The binder covers a mostly helical face of a bacterial plasmid stabilization protein, together with the strand at its N-terminus. This surface mixes hydrophobic side chains, chiefly isoleucines, with positively charged lysines and arginines.

Target sequence: MKIIISPRAEKELKKITKIDQIAIARKIRLIKESPVILNEEKLSGYKNIYRVRIGEYRIVYRRTVKEIYIVLIGHRKDIYRLVDQFFR

The binder is a nanobody of 122 residues, with binding loops CDR1, CDR2 and CDR3.

Starting sequence: EVQLQASGGGFVQPGGSLRLSCAASGSTDDFLFMGWFRQAPGKEREFVSAILLIVPGLSYYADSVKGRFTISRDNSKNTVYLQMNSLRAEDTATYYCAPLWLDPDPSEYDYWGQGTQVTVSS

Folding the sequences together gives this model.
């Protein structure tokens, strides 16, 4: 299964502290390797778009059988605004 | 299945340098991370350094090696290097590479292969 990161998510990840980058990367690994993700939420109104939590951060991704596309990474305070802006 | 081969170890005096290589036998597109770990006799395997393959500018180091070791990746994405400078006796260990992250689960040890020996001695 292939993992791809959007330019927006990459930019946000580079701004985050190294400790939090590590935690986010470990969560991305779990999304890749696990057939079942605890506390995964499907985002209403979007096909195959999901959100998971890791500390103060949220990872928004598209999941298909062949790939995981990391759409957004953001702080919980910002994630609703980011989703609204991205999918506008 | 992709296999990883660690190489480049050897004997060196304190203050010397070595460059380790981790070569993949095929595509690393399915890997999220590649990391270097080491194990000295009688000690547990410990994290040394890692690179996030989907964002190559993001690299990570154990405190004990910061400023002395540098992890990098070649443009082909099939080889990751560990440049080890200012080597000390406490760096003596078998060094392993794996598609893993900072605190590997012990159950994953069987995937790491043979490793490469680094010996730092006067």
């Amino acid at each position: 299964m292939k993992i791809i990161i959007s330019p927006r998510a990459e930019k946000e990840l580079k701004k985050i502290t190294k400790i939090d980058q590590i935690a986010i990367a470990r969560k991305i690994r779990l999304i890749k390797e696990s057939p079942v993700i605890l506390n995964e939420e499907k985002l209403s109104g979007y096909k195959n778009i999901y959100r998971v939590r890791i500390g103060e951060y949220r990872i928004v991704y598209r999941r298909t059988v062949k790939e995981i596309y990391i759409v957004l990474i953001g702080h919980r305070k910002d994630i609703y605004r980011l989703v609204d802006q991205f999918f506008r | 299945e992709v296999q990883l081969q660690a190489s480049g170890g050897g004997f060196v005096q304190p203050g010397g340098s070595l460059r380790l290589s981790c070569a993949a036998s095929g595509s690393t597109d399915d890997f999220l991370f590649m990391g270097w770990f080491r194990q000295a006799p009688g000690k547990e395997r410990e994290f040394v350094s890692a690179i996030l393959l989907i964002v190559p500018g993001l690299s990570y180091y154990a405190d004990s090696v910061k400023g002395r070791f540098t992890i990098s990746r070649d443009n082909s994405k099939n080889t990751v290097y560990l440049q080890m400078n200012s080597l000390r006796a406490e760096d003596t260990a078998t060094y392993y590479c794996a598609p893993l992250w900072l605190d590997p689960d012990p159950s994953e040890y069987d995937y790491w292969g043979q490793g490469t020996q680094v010996t730092v001695s006067s």

Residues are numbered sequentially along each chain, not by an antibody scheme. Every structure and outcome here is a prediction, and none comes from an experiment. The starting sequence, which cannot be placed reliably on the target, is the first working design. Each mutant is built from the working design and compared with it, replacing it only if it ranks better.

## Mutant 1: positions 31, 33, 59 and 102

Phe31Leu and Phe33Val in CDR1, Ser59Gly in CDR2 and Leu102Ile in CDR3 together rank worse than the start. Two aromatic rings give way to smaller aliphatic groups, but neither sequence has a dependable binding geometry, so contacts cannot explain the result.

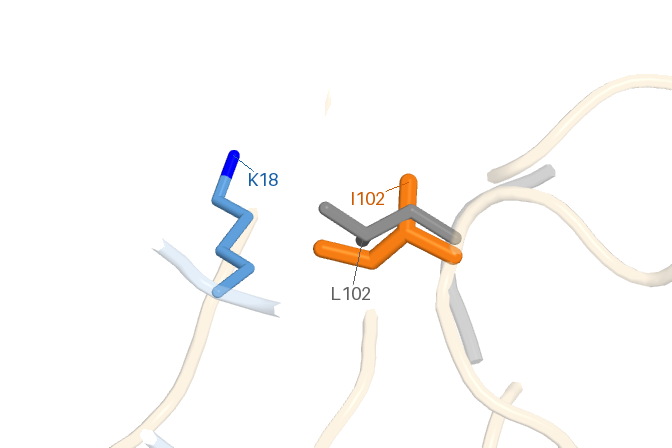
Leu102Ile near target Lys18, with the old side chain in gray, the new one in orange and the target in blue. Throughout, dashed lines are the polar contacts of just the one model drawn; the discussion ignores those that don't recur across predictions.

## Mutant 2: positions 30, 33, 52 and 108

Combining Asp30Asn and Phe33Trp in CDR1 with Leu52Pro in CDR2 and Glu108Asp in CDR3 gives a predicted loss. The binder's placement stays uncertain. Removing a negative charge may be unhelpful against a basic surface, and proline may distort CDR2, but both ideas are conjecture.

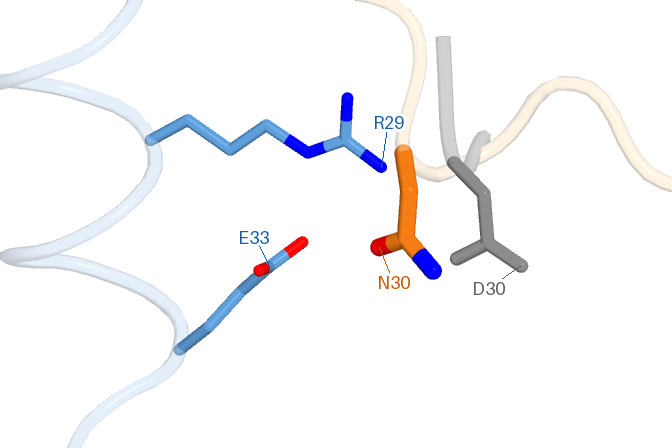
Asp30Asn, shown with target Arg29 and Glu33.

## Mutant 3: positions 29, 56, 100 and 102

With Asp29Ser in CDR1, Pro56His in CDR2, and Leu100Trp and Leu102Gly in CDR3, the nanobody is predicted to bind more tightly. It now takes up a defined position. His56 forms a backbone hydrogen bond with target Lys14, and Gly102 forms one with target Arg26. Trp100 only grazes target Ile22, and Ser29 has no consistent partner.

Replacing proline frees a backbone amide, and glycine allows turns that other residues resist, so the loops may fit the target more easily. No single change can take the credit. All four enter the working design.

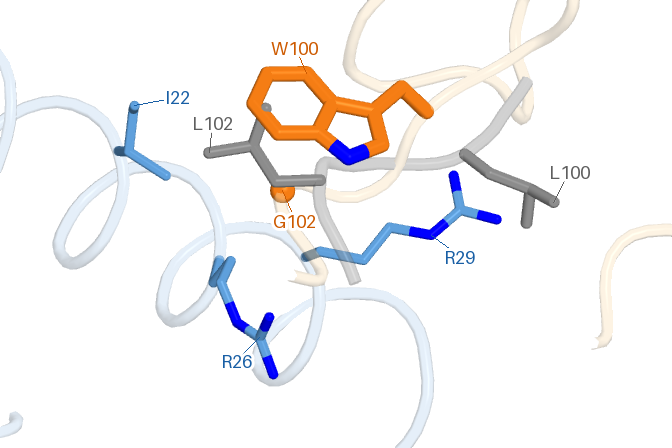
Leu102Gly and Leu100Trp beside target Ile22, Arg26 and Arg29.

## Mutant 4: position 102

Gly102Glu, alone in CDR3, scores below the working design. The glutamate rests against target Arg26, but the backbone hydrogen bond that glycine made is gone, as is the salt bridge from binder Asp103 to that arginine. An extra acid beside an arginine looks attractive, yet here the added side chain seems to disturb a charge pair that already exists.

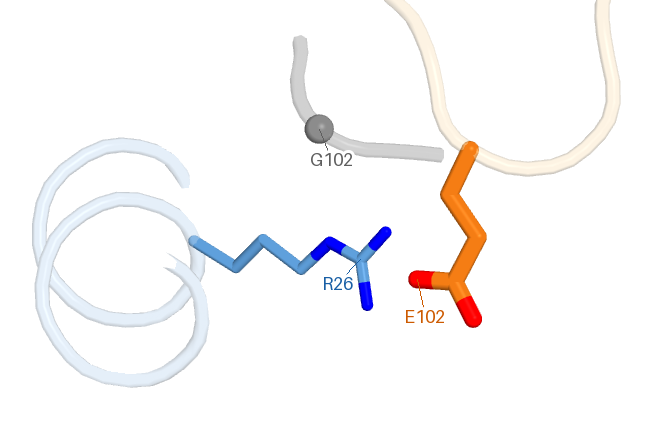
Gly102Glu next to target Arg26.

## Mutant 5: positions 33 and 102

The pair Phe33Leu and Gly102Val is predicted to destabilize the complex. In the working design, Phe33 lies against target Ile22 and Ala25, while Gly102 bonds to target Arg26. The mutant has no trustworthy placement. Leucine may cover the hydrophobic patch less fully, or the branched valine may strain CDR3, and the two effects cannot be separated.

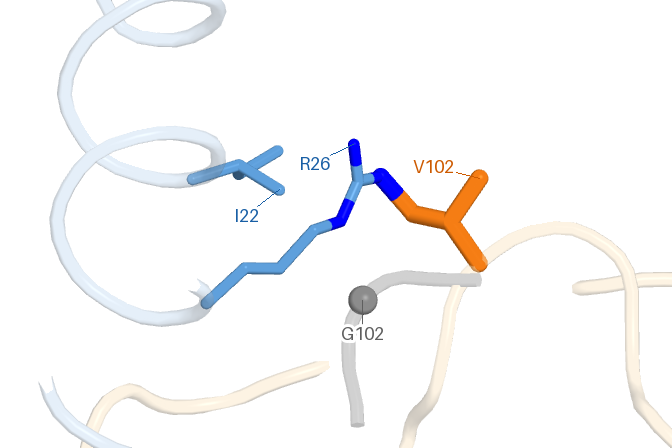
Gly102Val with target Ile22 and Arg26.

## Mutant 6: position 59

Ser59Lys in CDR2 ranks worse. The backbone hydrogen bond with target Lys18 survives, but over in CDR3, Gly102 loses its bond to target Arg26. Added positive charge may be unwelcome on this basic face, although the local contacts do not show why another loop is affected.

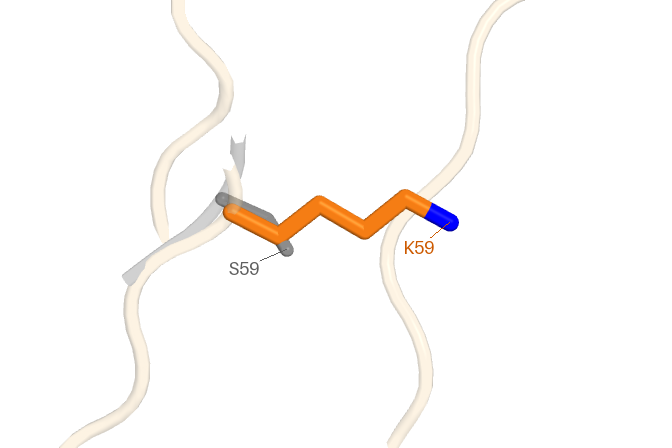
Ser59Lys, with no target residue near enough to be drawn.

## Mutant 7: positions 33 and 58

Phe33Ser in CDR1 and Leu58Val in CDR2 bring a large predicted loss. Before the changes, Phe33 covers target Ile22 and Ala25, and Leu58 nestles among target Leu13, Lys14 and Gln21. Afterward, the binder cannot be positioned with confidence. Both changes shrink a hydrophobic side chain at the interface, so a loss of buried nonpolar surface is a likely cause.

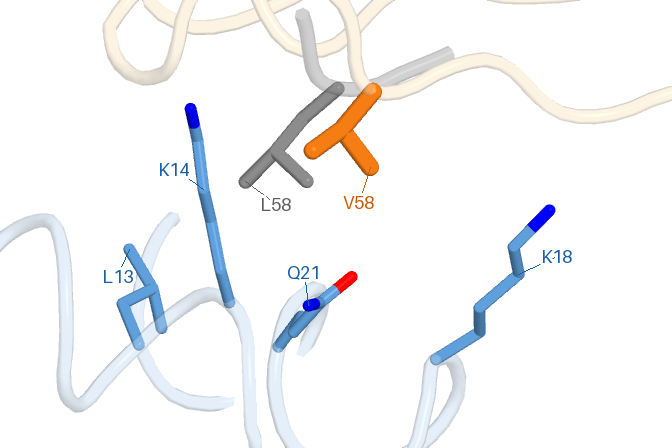
Leu58Val among target Leu13, Lys14, Lys18 and Gln21.

## Mutant 8: position 101

Trp101Lys in CDR3 is predicted to stabilize the complex. Like the tryptophan, the lysine lies along target Arg29, though it now brings a positive charge close to another. Elsewhere, the binder's framework residue Tyr60 gains contact with target Gln21, and Gly102 gives up its hydrogen bond to target Arg26.

The local chemistry does not readily explain the gain. One possibility is that removing the bulky ring lets the binder settle differently, outweighing the repulsion. Lys101 is carried forward.

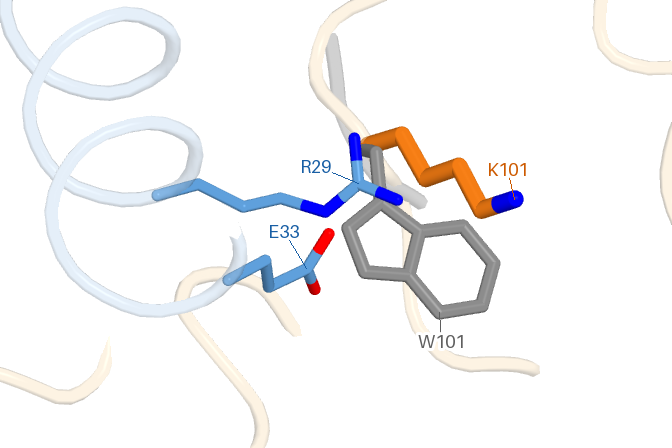
Trp101Lys alongside target Arg29 and Glu33.

## Mutant 9: position 103

The CDR3 mutant Asp103Phe is predicted to bind more weakly. Its ring leans on target Arg26 but cannot reproduce the aspartate's salt bridge. Binder Ser29 picks up a backbone hydrogen bond with target Lys32, while binder Tyr60 loses its packing against target Gln21. The result suggests that this arginine is better met by a negative charge than by nonpolar bulk.

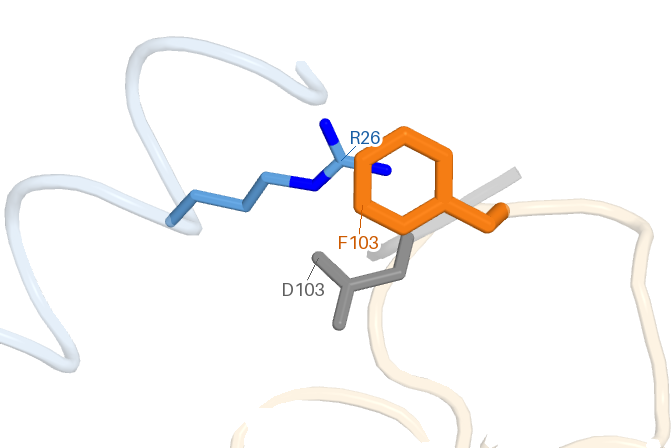
Asp103Phe beside target Arg26.

## Mutant 10: position 59

Ser59Tyr leaves the ranking essentially unchanged. Tyrosine keeps the backbone hydrogen bond with target Lys18, as lysine did. Since a large ring is tolerated, the earlier loss with lysine more plausibly reflects charge than size. The working design keeps Ser59.

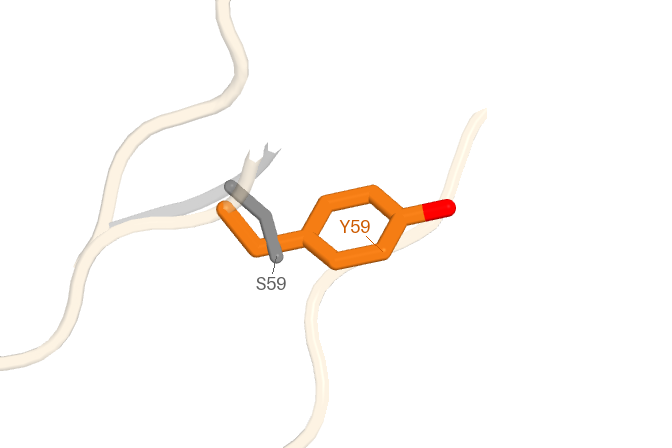
Ser59Tyr, with no target residue within drawing range.

## Mutant 11: positions 30, 32, 33 and 101

Asp30Tyr, Leu32Arg and Phe33Ser in CDR1, joined by Lys101Arg in CDR3, score far below the working design. No reliable arrangement of the complex emerges, so only the old contacts offer clues. Asp30 forms a salt bridge with target Lys32, Leu32 sits against target Ile3, Ile28 and Arg29, and Phe33 covers target Ile22 and Ala25. Lys101 runs beside target Arg29.

The mutant removes the acid, strips away the phenylalanine ring and puts a positive charge into a largely hydrophobic site bordered by arginine. Any of these could contribute.

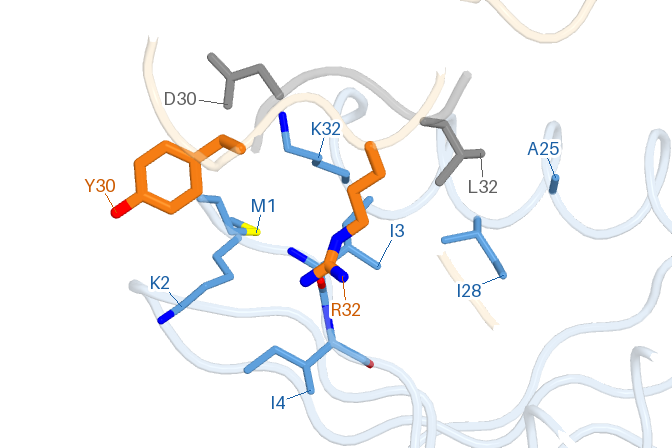
Leu32Arg and Asp30Tyr near target Ile3, Ala25, Ile28 and Lys32.

## Mutant 12: positions 54, 56, 100 and 103

Ile54Phe and His56Arg in CDR2, with Trp100Asp and Asp103Met in CDR3, rank far worse. Some contacts look favorable: Phe54 reaches target Ile5 and Ile28 as well as the original Ile3, and Arg56 retains the backbone hydrogen bond with target Lys14.

In CDR3, Asp100 gains a salt bridge to target Arg29 but abandons the tryptophan's contact with target Ile22. Met103 only brushes target Ile22 and Arg26, where aspartate had paired with the arginine. The CDR3 losses may dominate, though the added charge of Arg56 could also matter.

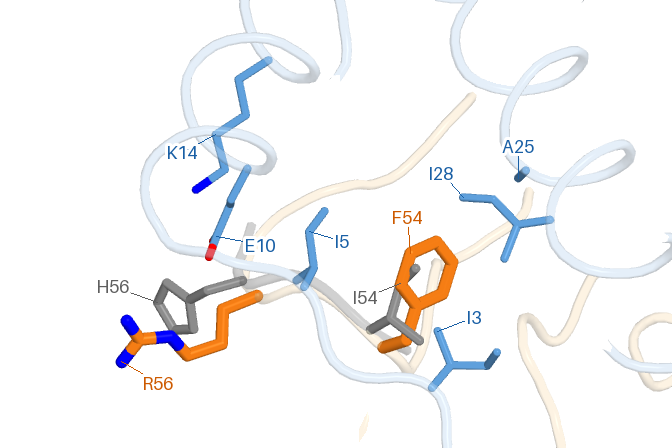
Ile54Phe and His56Arg with target Ile3, Ile5, Glu10, Lys14 and Ile28.

## Mutant 13: positions 54 and 102

Together, Ile54Thr and Gly102Tyr are predicted to destabilize the complex severely. In the working design, Ile54 contacts target Ile3, and Gly102 lightly touches target Ile22 and Arg26. The mutant's own geometry is too uncertain to read. Threonine brings a polar group to a hydrophobic site, and tyrosine may crowd a turn that suits glycine, consistent with the loss from Gly102Glu alone.

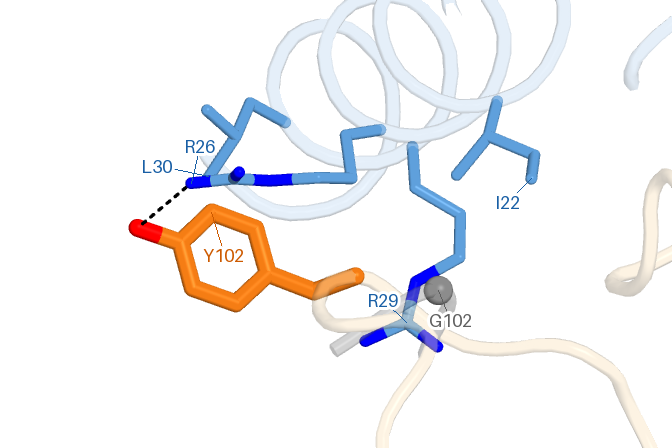
Gly102Tyr near target Ile22, Arg26, Arg29 and Leu30.

## Mutant 14: positions 30, 32, 52 and 56

Carrying Asp30Tyr and Leu32Ala in CDR1 and Leu52Met and His56Asp in CDR2, the nanobody is predicted to bind much more weakly. Tyr30 touches target Lys32 and makes a backbone hydrogen bond with it, but the salt bridge is gone. Ala32 scarcely reaches target Ala25 and Arg29, giving up the leucine's contacts with target Ile3 and Ile28.

Met52 meets target Leu13 and Ala25 more fully than leucine did, and Asp56 keeps the backbone bond with target Lys14. Binder Ser29 and Lys101 gain backbone bonds with target Lys32 and Arg26, respectively. Binder Ile54 reaches target Ile28, while Tyr60 loses its packing against target Gln21. The new contacts apparently cannot offset the losses, of which those in CDR1 seem the most serious.

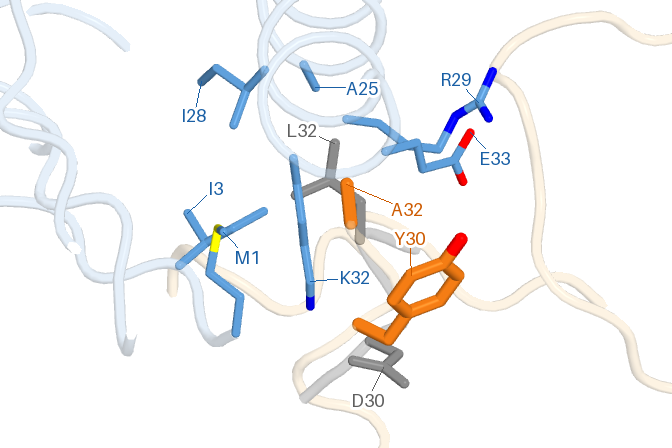
Leu32Ala and Asp30Tyr beside target Ile3, Ala25, Ile28, Arg29 and Lys32.

## Mutant 15: positions 32 and 54

Leu32Ile in CDR1 and Ile54Phe in CDR2 yield a predicted gain. Ile32 stays against target Ile3 and Arg29 and trades target Ile28 for Ala25. Phe54 spreads across target Ile3, Ile5 and Ile28, where isoleucine reached only the first. Binder Ser29 also gains a backbone hydrogen bond with target Lys32.

The two side chains appear to share the hydrophobic patch more effectively, though neither is tested alone. Phe54 made the same contacts in mutant 12, which suggests that its companion changes caused that loss. Ile32 and Phe54 join the working design.

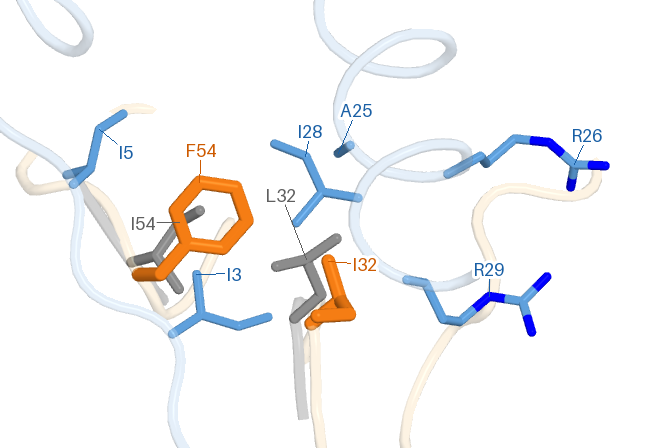
Leu32Ile and Ile54Phe with target Ile3, Ile5, Ala25, Ile28 and Arg29.

## Mutant 16: positions 32 and 59

Ile32Val with Ser59Lys scores below the working design. Valine, one carbon smaller, still meets target Ala25 and Arg29 but no longer reaches target Ile3, and binder Ser29 loses its bond with target Lys32. Lys59 preserves the backbone bond with target Lys18. Because Ser59Lys was already unfavorable alone, the valine's share of the loss is unclear.

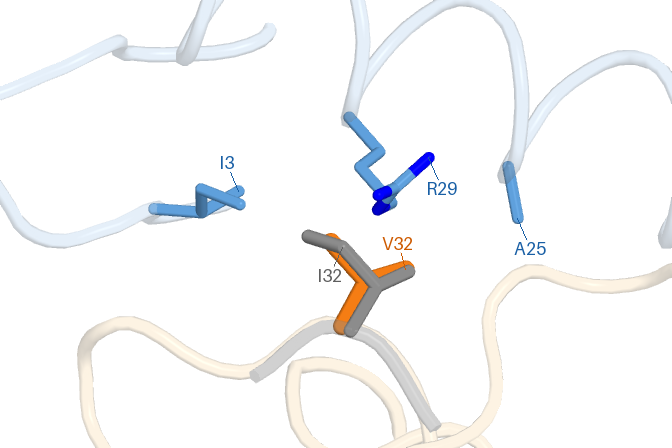
Ile32Val near target Ile3, Ala25 and Arg29.

## Mutant 17: positions 29, 30, 54 and 101

For Ser29Thr, Asp30Gln, Phe54Tyr and Lys101Arg, spread across all three loops, the predicted loss is large. Thr29 loses the backbone bond with target Lys32 and only skims target Lys2 and Ile3. Gln30 keeps a backbone bond with target Lys32 but lacks the aspartate's salt bridge and packing.

Tyr54 covers the same target isoleucines as phenylalanine, while bringing a hydroxyl toward a nonpolar patch. Arg101 remains against target Arg29, with their positive charges close together. The broken salt bridge is a plausible cause, but several modest penalties may be adding up.

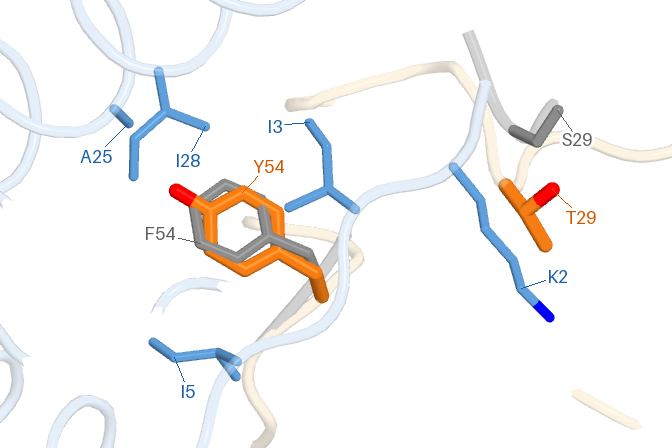
Phe54Tyr and Ser29Thr with target Lys2, Ile3, Ile5, Ala25 and Ile28.

## The final design

Mutant 15 is the best design overall. It carries Asp29Ser, Leu32Ile, Ile54Phe, Pro56His, Leu100Trp, Trp101Lys and Leu102Gly. It ranks far better than the start, and its interface is predicted with moderate confidence.

Final sequence: EVQLQASGGGFVQPGGSLRLSCAASGSTSDFIFMGWFRQAPGKEREFVSAILLFVHGLSYYADSVKGRFTISRDNSKNTVYLQMNSLRAEDTATYYCAPWKGDPDPSEYDYWGQGTQVTVSS

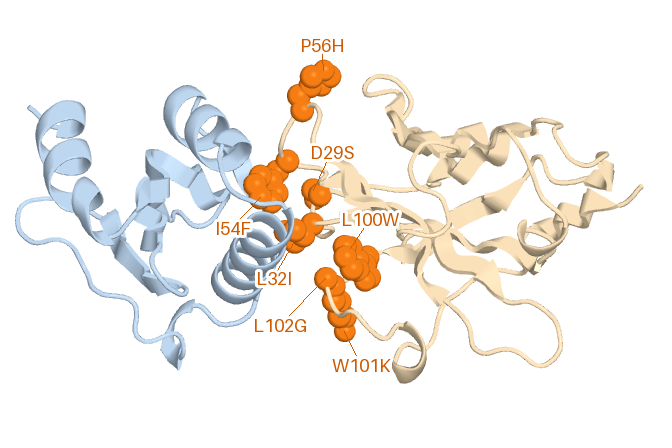
The whole final complex, with the target in pale blue, the binder in pale orange and the side chains that differ from the start as orange spheres.

## What this target wants

The predictions favor a hydrophobic center. Binder Ile32, Phe33 and Phe54 cover target Ile3, Ile5, Ile22, Ala25 and Ile28. Around them, Val55 meets target Ile5 and Glu10, Leu58 meets target Leu13, Lys14 and Gln21, and Trp100 rests on target Ile22. Framework Tyr60 lies against target Lys18, Gln21 and Ile22 and hydrogen bonds to the glutamine. Mutants with smaller or more polar residues at binder positions 32, 33, 54 or 58 all rank worse, although each carries several changes.

At the basic rim, the predictions favor well-placed acids: Asp30 for target Lys32 and Asp103 for target Arg26, with only the latter tested alone. Binder Ser29, His56 and Ser59 add backbone hydrogen bonds to target Lys32, Lys14 and Lys18, respectively. In CDR3, glycine is preferred at 102, and lysine outranks tryptophan at 101 despite the nearby target Arg29.

The changes to avoid, on these predictions, are shrinking the hydrophobic center or making it polar, neutralizing either acid, adding a side chain at binder position 102, and placing lysine at binder position 59.